The target was the FAD-dependent sensor of blue light from Arcticibacter.

Target sequence: MLYSLIYFSTCTSLMRPEDLKLLSKQSARFNTENDLTGMLVYVEGRSVKYTEGRFMQILEGSRFMVQRVFSKIKEDCRHHQIVVLKEQAIKRREFRAWSLGFEILDLDKDRRLQEFFQLDSHILKSEEFKATNVPLIFLKSFYKSLFNIPEVETETSELRGFVQAH

Starting binder sequence: MKIKELREALISYFVAKVKLSKLLSSGDTDPEKVKEYRKNFKEAAEELKEKFKELGLEELEEEIEEE

In silico complex, binder last:
């Protein structure tokens, strides 16, 4: 009865702290009203030459509502090159609510981090992602109660840190 | 910053897996390139498992493919 969908996408433009706050508020309200849970993460990669943004999200709920909301997500102009990484029926939710996380990556630190921002939909269209839980583990790392990690910050604390960096 | 290091290791593993998968699916049969990409993938997997261990998340090591 429950359904899960994980997607990855490329931001049309960078998300400012106020943009993320608004997105978080509007999406949390909508998702709560429709019994959708999950996690939306904005990842910003920074280098001396450029800065780029990516979204990754998991949505959990009824199959009908997840698929309906994803149809609207696919038409959202704030991102493009949307790739479904995993889509499946699930027995139980991994998230108790819907929330937003963010991370800032130093692309000059590691070539593999830089290459993450070079992935496109043709590369990511693969059955390999259907067999791995790494995207789910990444998304869960933003949800403190699921990992019980001493240094995991709350959504508010992470957003405050992002604001201070800008 | 341990959680950020975990996130970076997850990203690095993801990238290594995608690159290996693309190489294998492209029909490119250069044995040295395949060997190099498999090595990079294994190293990324080992790094990620080490981060799980450091954070007390050893049960997640079972989720990590190394081949």
């Amino acid at each position: 009865m429950l359904y899960s969908l994980i997607y990855f996408s490329t931001c049309t433009s960078l998300m400012r702290p106020e943009d993320l706050k608004l997105l978080s508020k509007q999406s949390a309200r909508f998702n709560t009203e429709n019994d959708l849970t999950g996690m939306l993460v904005y990842v910003e990669g920074r280098s001396v030459k450029y800065t780029e943004g990516r979204f990754m999200q998991i949505l959990e709920g009824s199959r009908f509502m997840v698929q309906r909301v994803f149809s609207k997500i696919k038409e959202d102009c704030r991102h493009h090159q949307i790739v479904v990484l995993k889509e499946q029926a699930i027995k139980r939710r991994e998230f108790r609510a819907w929330s937003l996380g963010f991370e800032i990556l130093d692309l000059d630190k590691d070539r593999r981090l830089q290459e993450f921002f070079q992935l496109d939909s043709h590369i990511l269209k693969s059955e390999e992602f259907k067999a791995t839980n790494v995207p789910l583990i990444f998304l869960k790392s933003f949800y403190k109660s699921l990992f019980n990690i001493p240094e995991v910050e709350t959504e508010t604390s992470e957003l405050r840190g992002f604001v201070q960096a800008h | 910053m341990k959680i950020k290091e975990l996130r970076e290791a997850l990203i690095s593993y993801f990238v290594a897996k995608v690159k290996l998968s693309k190489l294998l699916s492209s029909g490119d049969t250069d044995p040295e390139k395949v060997k190099e990409y498999r090595k990079n993938f294994k190293e990324a997997a080992e790094e990620l498992k080490e981060k799980f261990k450091e954070l007390g998340l050893e049960e997640l090591e079972e989720e990590i493919e190394e081949e």

All structures and binding effects reported here are plausible predictions, and none was measured.

Round 1 introduced K4→R in the binder's first helix, which was likely a wash. K4 had packed against target E103 and hydrogen-bonded to the backbone of target I104. Arginine kept the packing and formed a salt bridge with E103, but the hydrogen bond disappeared, as did the contact between binder I3 and target S141. These changes may have cancelled out, and the starting design remained the current lead.

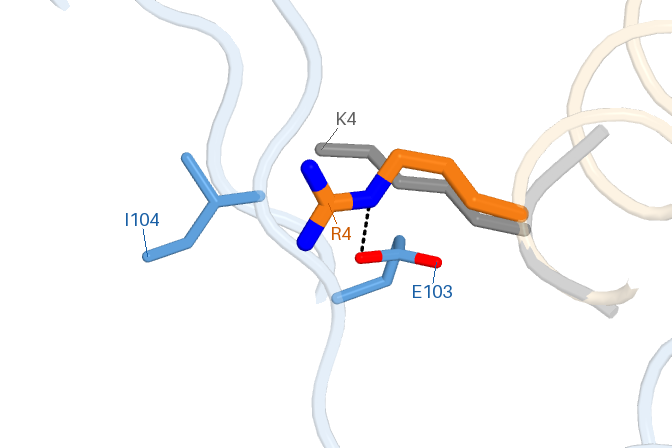
K4→R near target E103 and I104, with the old side chain in gray, the new one in orange and target residues in blue. These views use one predicted model apiece and draw its polar contacts as dashes; the text counts only contacts that most of the models share.

In round 2, the predicted effect of L55→N in the second helix was neutral for binding. The leucine had only grazed target I149, and asparagine made no lasting contact with the target. Binder I3 again lost target S141. Tolerance of a polar replacement suggested that L55 contributed little to the interface. The mutation was not kept.

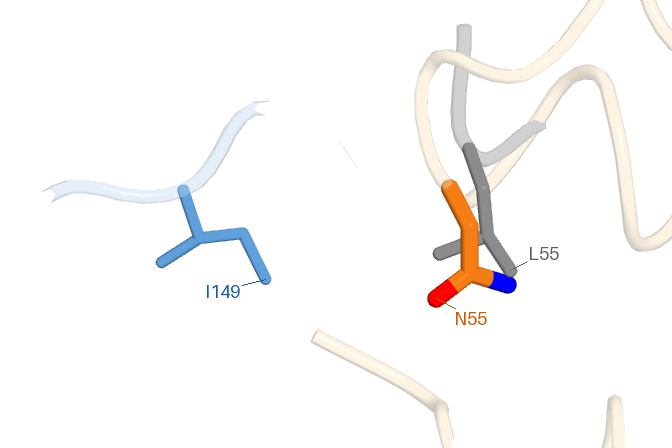
L55→N near target I149.

Round 3 paired I11→A with A44→Y, a combination modelled as strongly unfavorable toward the target. In the first helix, I11 had packed against a hydrophobic patch formed by target L105, L113, F116 and F138, of which alanine reached only F116. In the second helix, Y44 packed against and hydrogen-bonded to target R112, which A44 had scarcely reached. Poorer filling of the hydrophobic patch was the likeliest cause of the loss, although neither mutation was tested alone. Both were discarded.

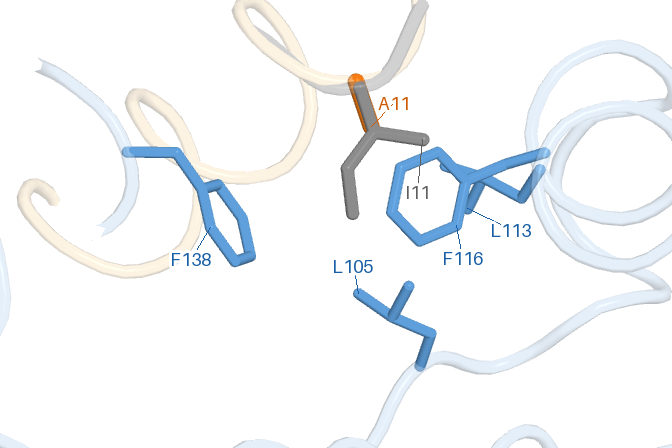
I11→A with target L105, L113, F116 and F138.

Compared with the current lead, the L55→M variant of round 4 was probably an equally good binder. Methionine preserved the hydrophobic character of the site but, like asparagine, gave up the marginal contact with target I149. Elsewhere, binder K17 gained target F129 and binder S21 lost target E128. Position 55 again appeared peripheral, and the current lead was unchanged.

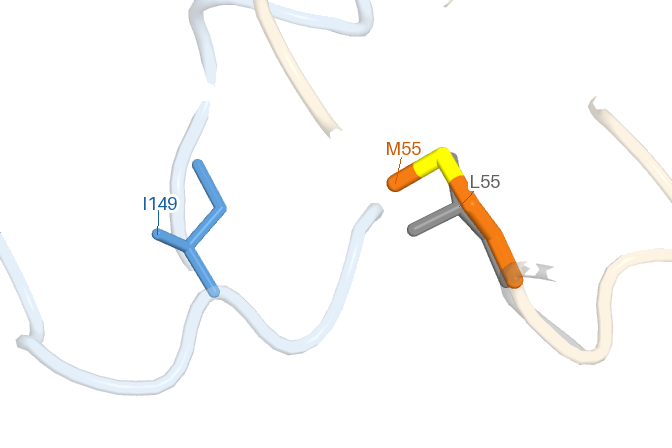
L55→M near target I149.

In round 5, calculations indicated that I64→T, in the binder's C-terminal loop, disfavored complex formation. Isoleucine had only brushed target V134, and the smaller, more polar threonine held no stable contact. Binder F14 gained target V134 and binder L60 packed against target I137, while binder I3 lost target S141. These contacts did not readily explain the decline, and the mutation was rejected.

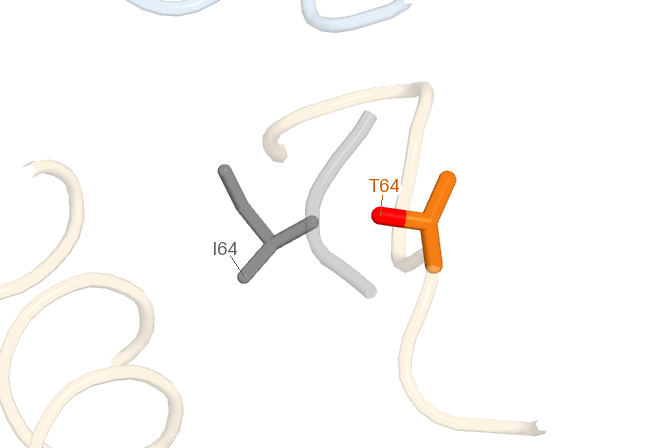
I64→T, with the old binder superimposed on the new pose and no target residue close enough to be drawn.

Round 6 combined Y13→L and V15→Y in the first helix and was flagged for a possible large loss of affinity. L13 packed against target V134, as the tyrosine had. V15 had rested on target E115 and F116, whereas Y15 left F116, packed against R112 and E115, and hydrogen-bonded to E115. Binder K19 also lost its packing and salt bridge with E115. The bulky ring at position 15 may have displaced that lysine, but a contribution from Y13→L could not be excluded. Neither mutation was retained.

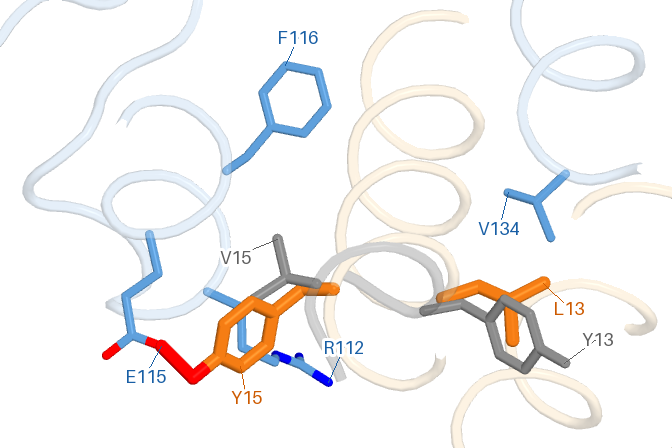
V15→Y and Y13→L with target R112, E115, F116 and V134.

L60→I, tested in the third helix in round 7, was likely a setback. Leucine had lightly touched target I137 and F147, and isoleucine kept only the faint contact with I137. Binder E63 also stopped packing against I137. Isoleucine branches closer to the backbone and is somewhat less suited to helices, so it may have altered how this segment met the target. L60 was kept.

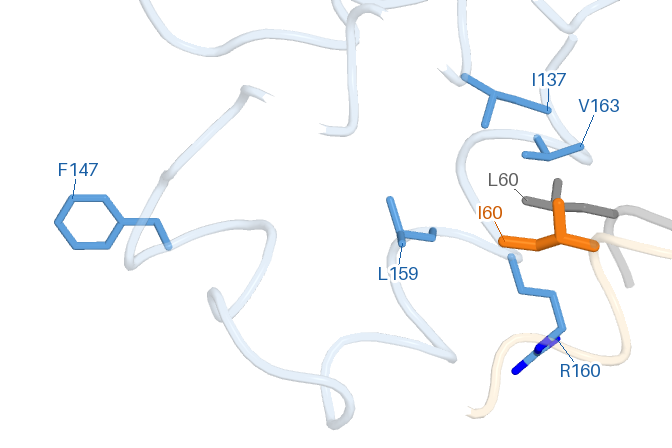
L60→I among target I137, F147, L159, R160 and V163.

For round 8, the computed effect of E8→K with E47→D was neutral for binding. In the first helix, E8 had formed a salt bridge with target K109 and packed against L113. Lysine lost the bridge but lay against both L105 and L113, while binder I11 lost L105. In the second helix, the shorter D47 did not maintain the salt bridge from E47 to target R112. Either these bridges were worth little or the new packing offset their loss. The pair was not carried forward.

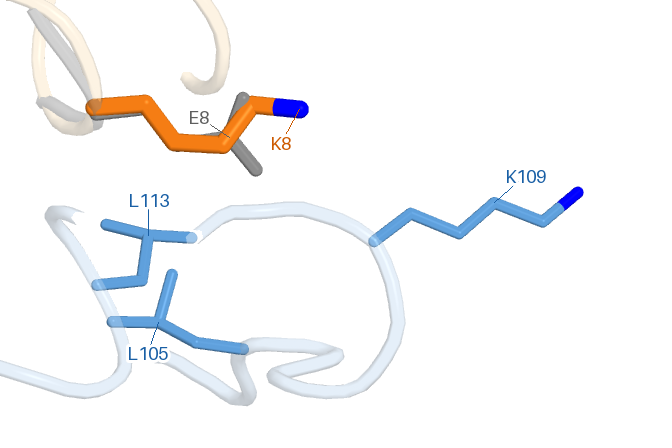
E8→K with target L105, K109 and L113.

In round 9, F52→I and L55→I in the second helix were together predicted to be unfavorable for the interaction. F52 had packed against target I137 and L55 had grazed target I149, but neither isoleucine engaged the target consistently. Binder E63 also lost target I137, and binder S21 lost target E128. Because position 55 had tolerated other replacements, removal of the aromatic ring was the more probable cause, though it was not isolated. The current lead stood.

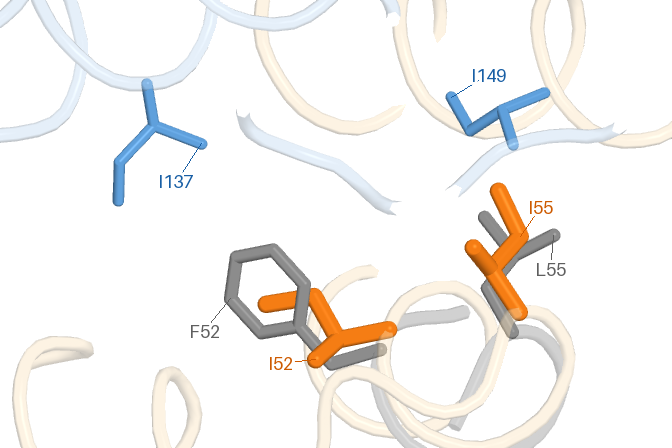
F52→I and L55→I near target I137 and I149.

The round 10 variant, carrying Y13→F and L57→M, was probably a weaker binder than the current lead. F13 preserved the packing against target V134, and M57, in the loop between the second and third helices, preserved that against target F147. Binder F14 gained target V134, and binder I3 lost target S141. The contacts offered no clear explanation for the effect of these conservative mutations, and both were dropped.

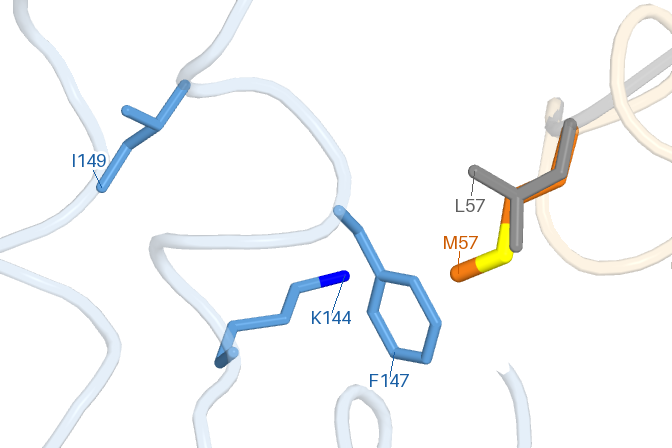
L57→M near target K144, F147 and I149.

Calculations in round 11 indicated that K19→A with I64→F strongly disfavored complex formation. Alanine removed the packing and salt bridge that K19, in the first helix, had made with target E115. F64 packed against target V134 and I137, where isoleucine had barely reached V134. Other contacts were rearranged, with binder F14 exchanging target P135 for V134 and binder E63 losing target I137. The lost charge pair, crowding by the new ring, or both may have been responsible. The variant was rejected.

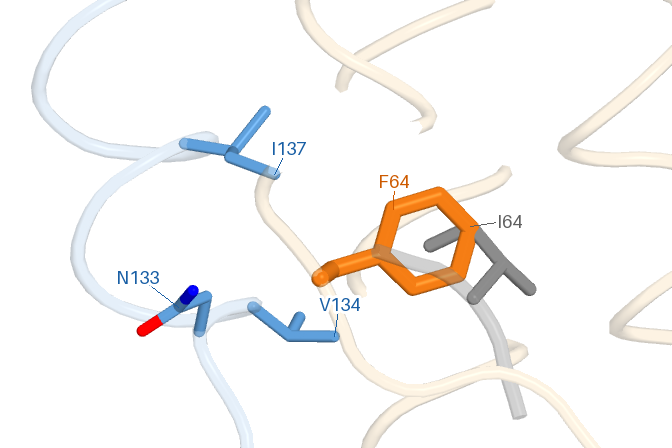
I64→F near target N133, V134 and I137, with the old binder superimposed on the new pose.

In round 12, K19→V with L57→P raised a flag for possible affinity loss. Valine, short and uncharged, made none of the lysine's contacts with target E115. P57 kept the loop's packing against target F147 and added L146, although proline also restricts the backbone. The result was consistent with a useful salt bridge at position 19, but both replacements of K19 had been accompanied by a second mutation. Neither change was adopted.

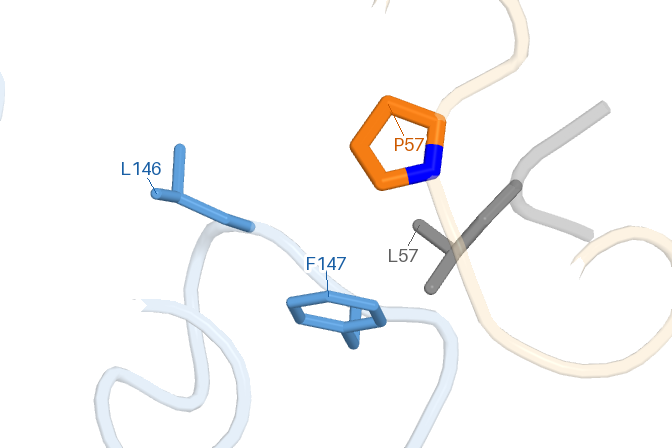
L57→P near target L146 and F147, with the old binder superimposed on the new pose.

S21→N, introduced late in the first helix in round 13, likely made no real difference. Serine and asparagine both packed against target E128, and no other contact changed. This site appeared to accept either small polar side chain, and the starting design remained the current lead.

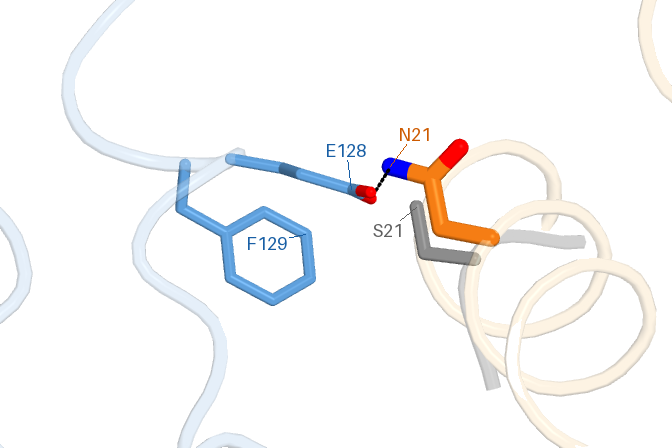
S21→N with target E128 and F129.

In round 14, the predicted effect of S12→I with V15→T, both in the first helix, was favorable for binding. S12 had packed only against target R112, whereas isoleucine also reached L113, a contact that binder I11 gave up. T15 kept the valine's contacts with target E115 and F116 and added L119. The gain may have reflected more nonpolar coverage at position 12 and a good fit of the valine-sized threonine beside an acidic residue, but their contributions could not be separated. This variant became the current lead.

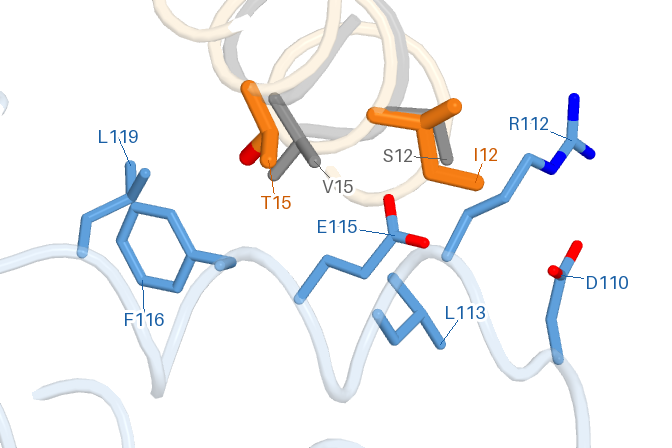
V15→T and S12→I with target D110, R112, L113, E115, F116 and L119.

Round 15 added E8→M and E47→S to the new lead, with no appreciable modelled effect on the interaction. Methionine exchanged the salt bridge with target K109 for packing against L105, while retaining L113. Serine gave up the salt bridge between position 47 and target R112. As in round 8, the extra packing may have balanced the lost charge pairs, or both effects may have been small. The mutations were not kept.

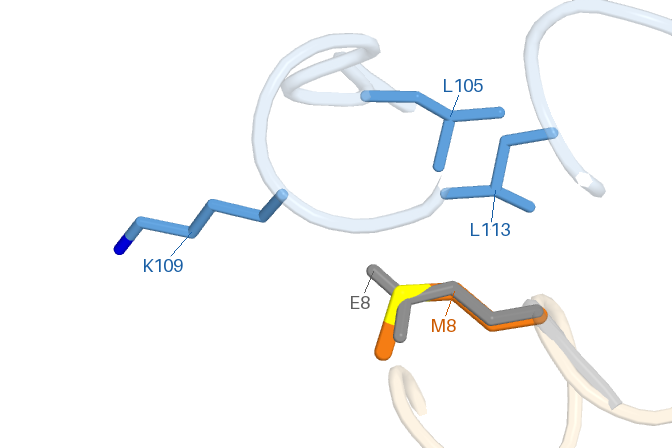
E8→M with target L105, K109 and L113.

The L57→V variant of round 16 was expected to bind about as well as the current lead. Valine packed against target F147 just as leucine had, with no changes elsewhere. A smaller hydrophobic side chain therefore seemed sufficient at this loop position, and the current lead was retained.

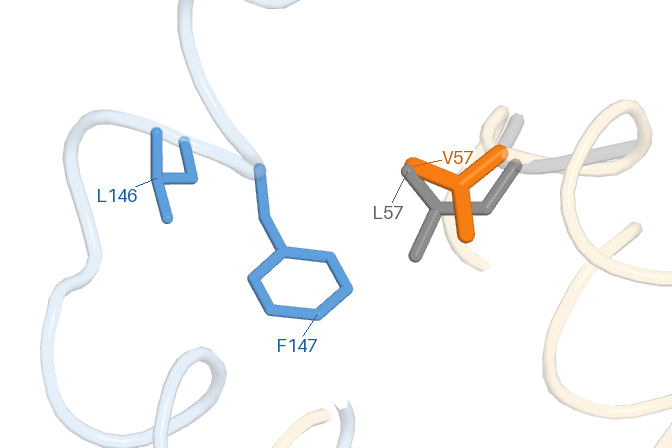
L57→V near target L146 and F147.

In round 17, calculations indicated that E8→L favored complex formation. Leucine gave up the salt bridge with target K109 and packed against both L105 and L113. The binder also shifted on the target. Binder K4 gained a salt bridge with target E103, and binder L10 reached target S141. Binder R7 left target F138 and exchanged its hydrogen bonds to S141 for one to S145.

Lysine and methionine at position 8 had contacted the same target leucines without a net gain, but each had been paired with loss of the E47 salt bridge. The benefit could thus have come from leucine's shape, the retention of E47 or the altered pose. E8→L was incorporated into the current lead.

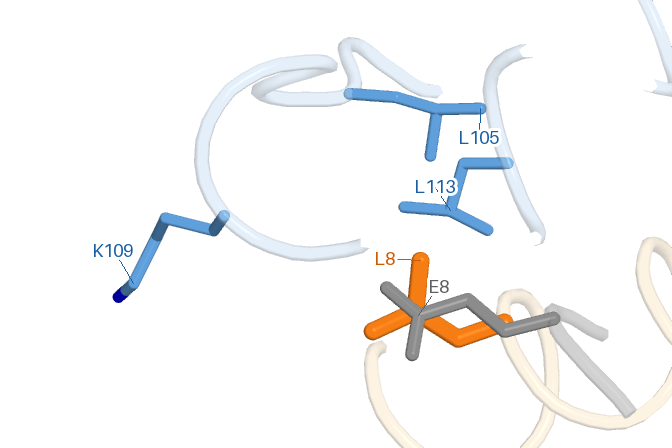
E8→L with target L105, K109 and L113.

In round 18, I3→K near the start of the first helix was marked as probably leaving affinity unchanged. I3 had packed against target I149 in the current lead, and lysine lay against N148 instead. Binder L6 and R7 gained packing against target S145, and binder L10 against target F142. Position 3 appeared not to require a hydrophobic side chain, and the mutation was not adopted.

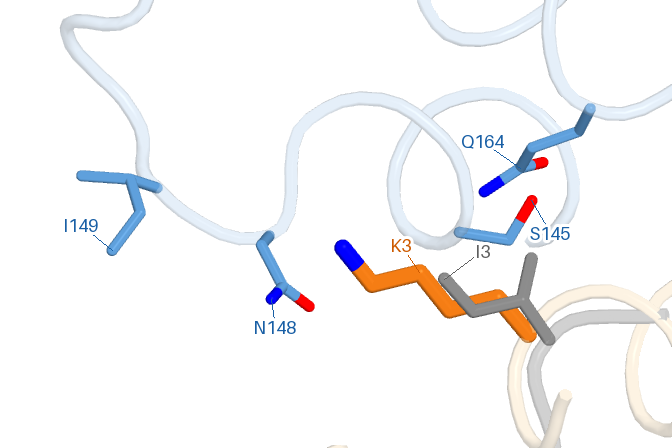
I3→K near target S145, N148, I149 and Q164.

The best design overall was the round 17 variant, which carried E8→L, S12→I and V15→T. It was predicted to bind far better than the starting design, and its interface was modelled with confidence.

Final binder sequence: MKIKELRLALIIYFTAKVKLSKLLSSGDTDPEKVKEYRKNFKEAAEELKEKFKELGLEELEEEIEEE

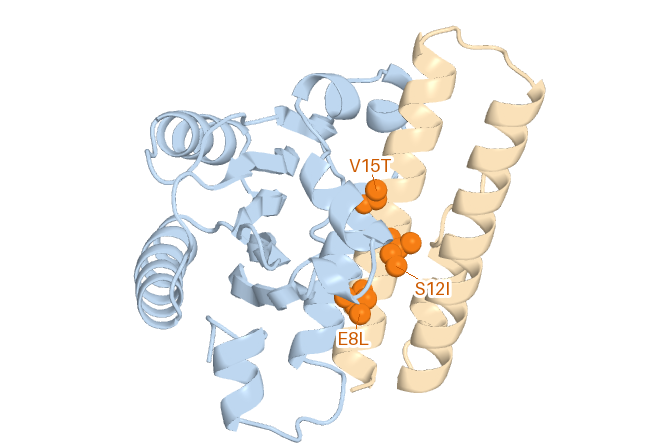
The final complex, with the target in pale blue, the binder in pale orange and the side chains that differ from the start as orange spheres.

Overall, the predictions favored a binder whose first helix laid a continuous hydrophobic face against the target. Binder L8, I11 and I12 together covered target L105, L113, F116 and F138. Binder F14 sat among target F8, M56, L85, F116, L119, L124, F129 and their neighbors, with binder V18 extending the face to I123. F14 and V18 were never mutated, so their importance was inferred from contacts alone. Position 15 appeared to suit a compact side chain such as threonine. Positive charges flanked this face, with binder K4 and R7 pairing with target E103 and binder K19 with target E115.

The predictions argued against shrinking I11, placing a bulky ring at position 15, removing the charge of K19, or replacing Y13 or F52, although each inference rested on paired mutations. L60→I and I64→T were each unfavorable alone, despite sparse initial contacts, whereas positions 3, 21 and 55 tolerated the single replacements tried. The modelled gains came from mutations that extended packing around target L105, L113 and L119 while leaving the central hydrophobic residues and flanking positive charges in place.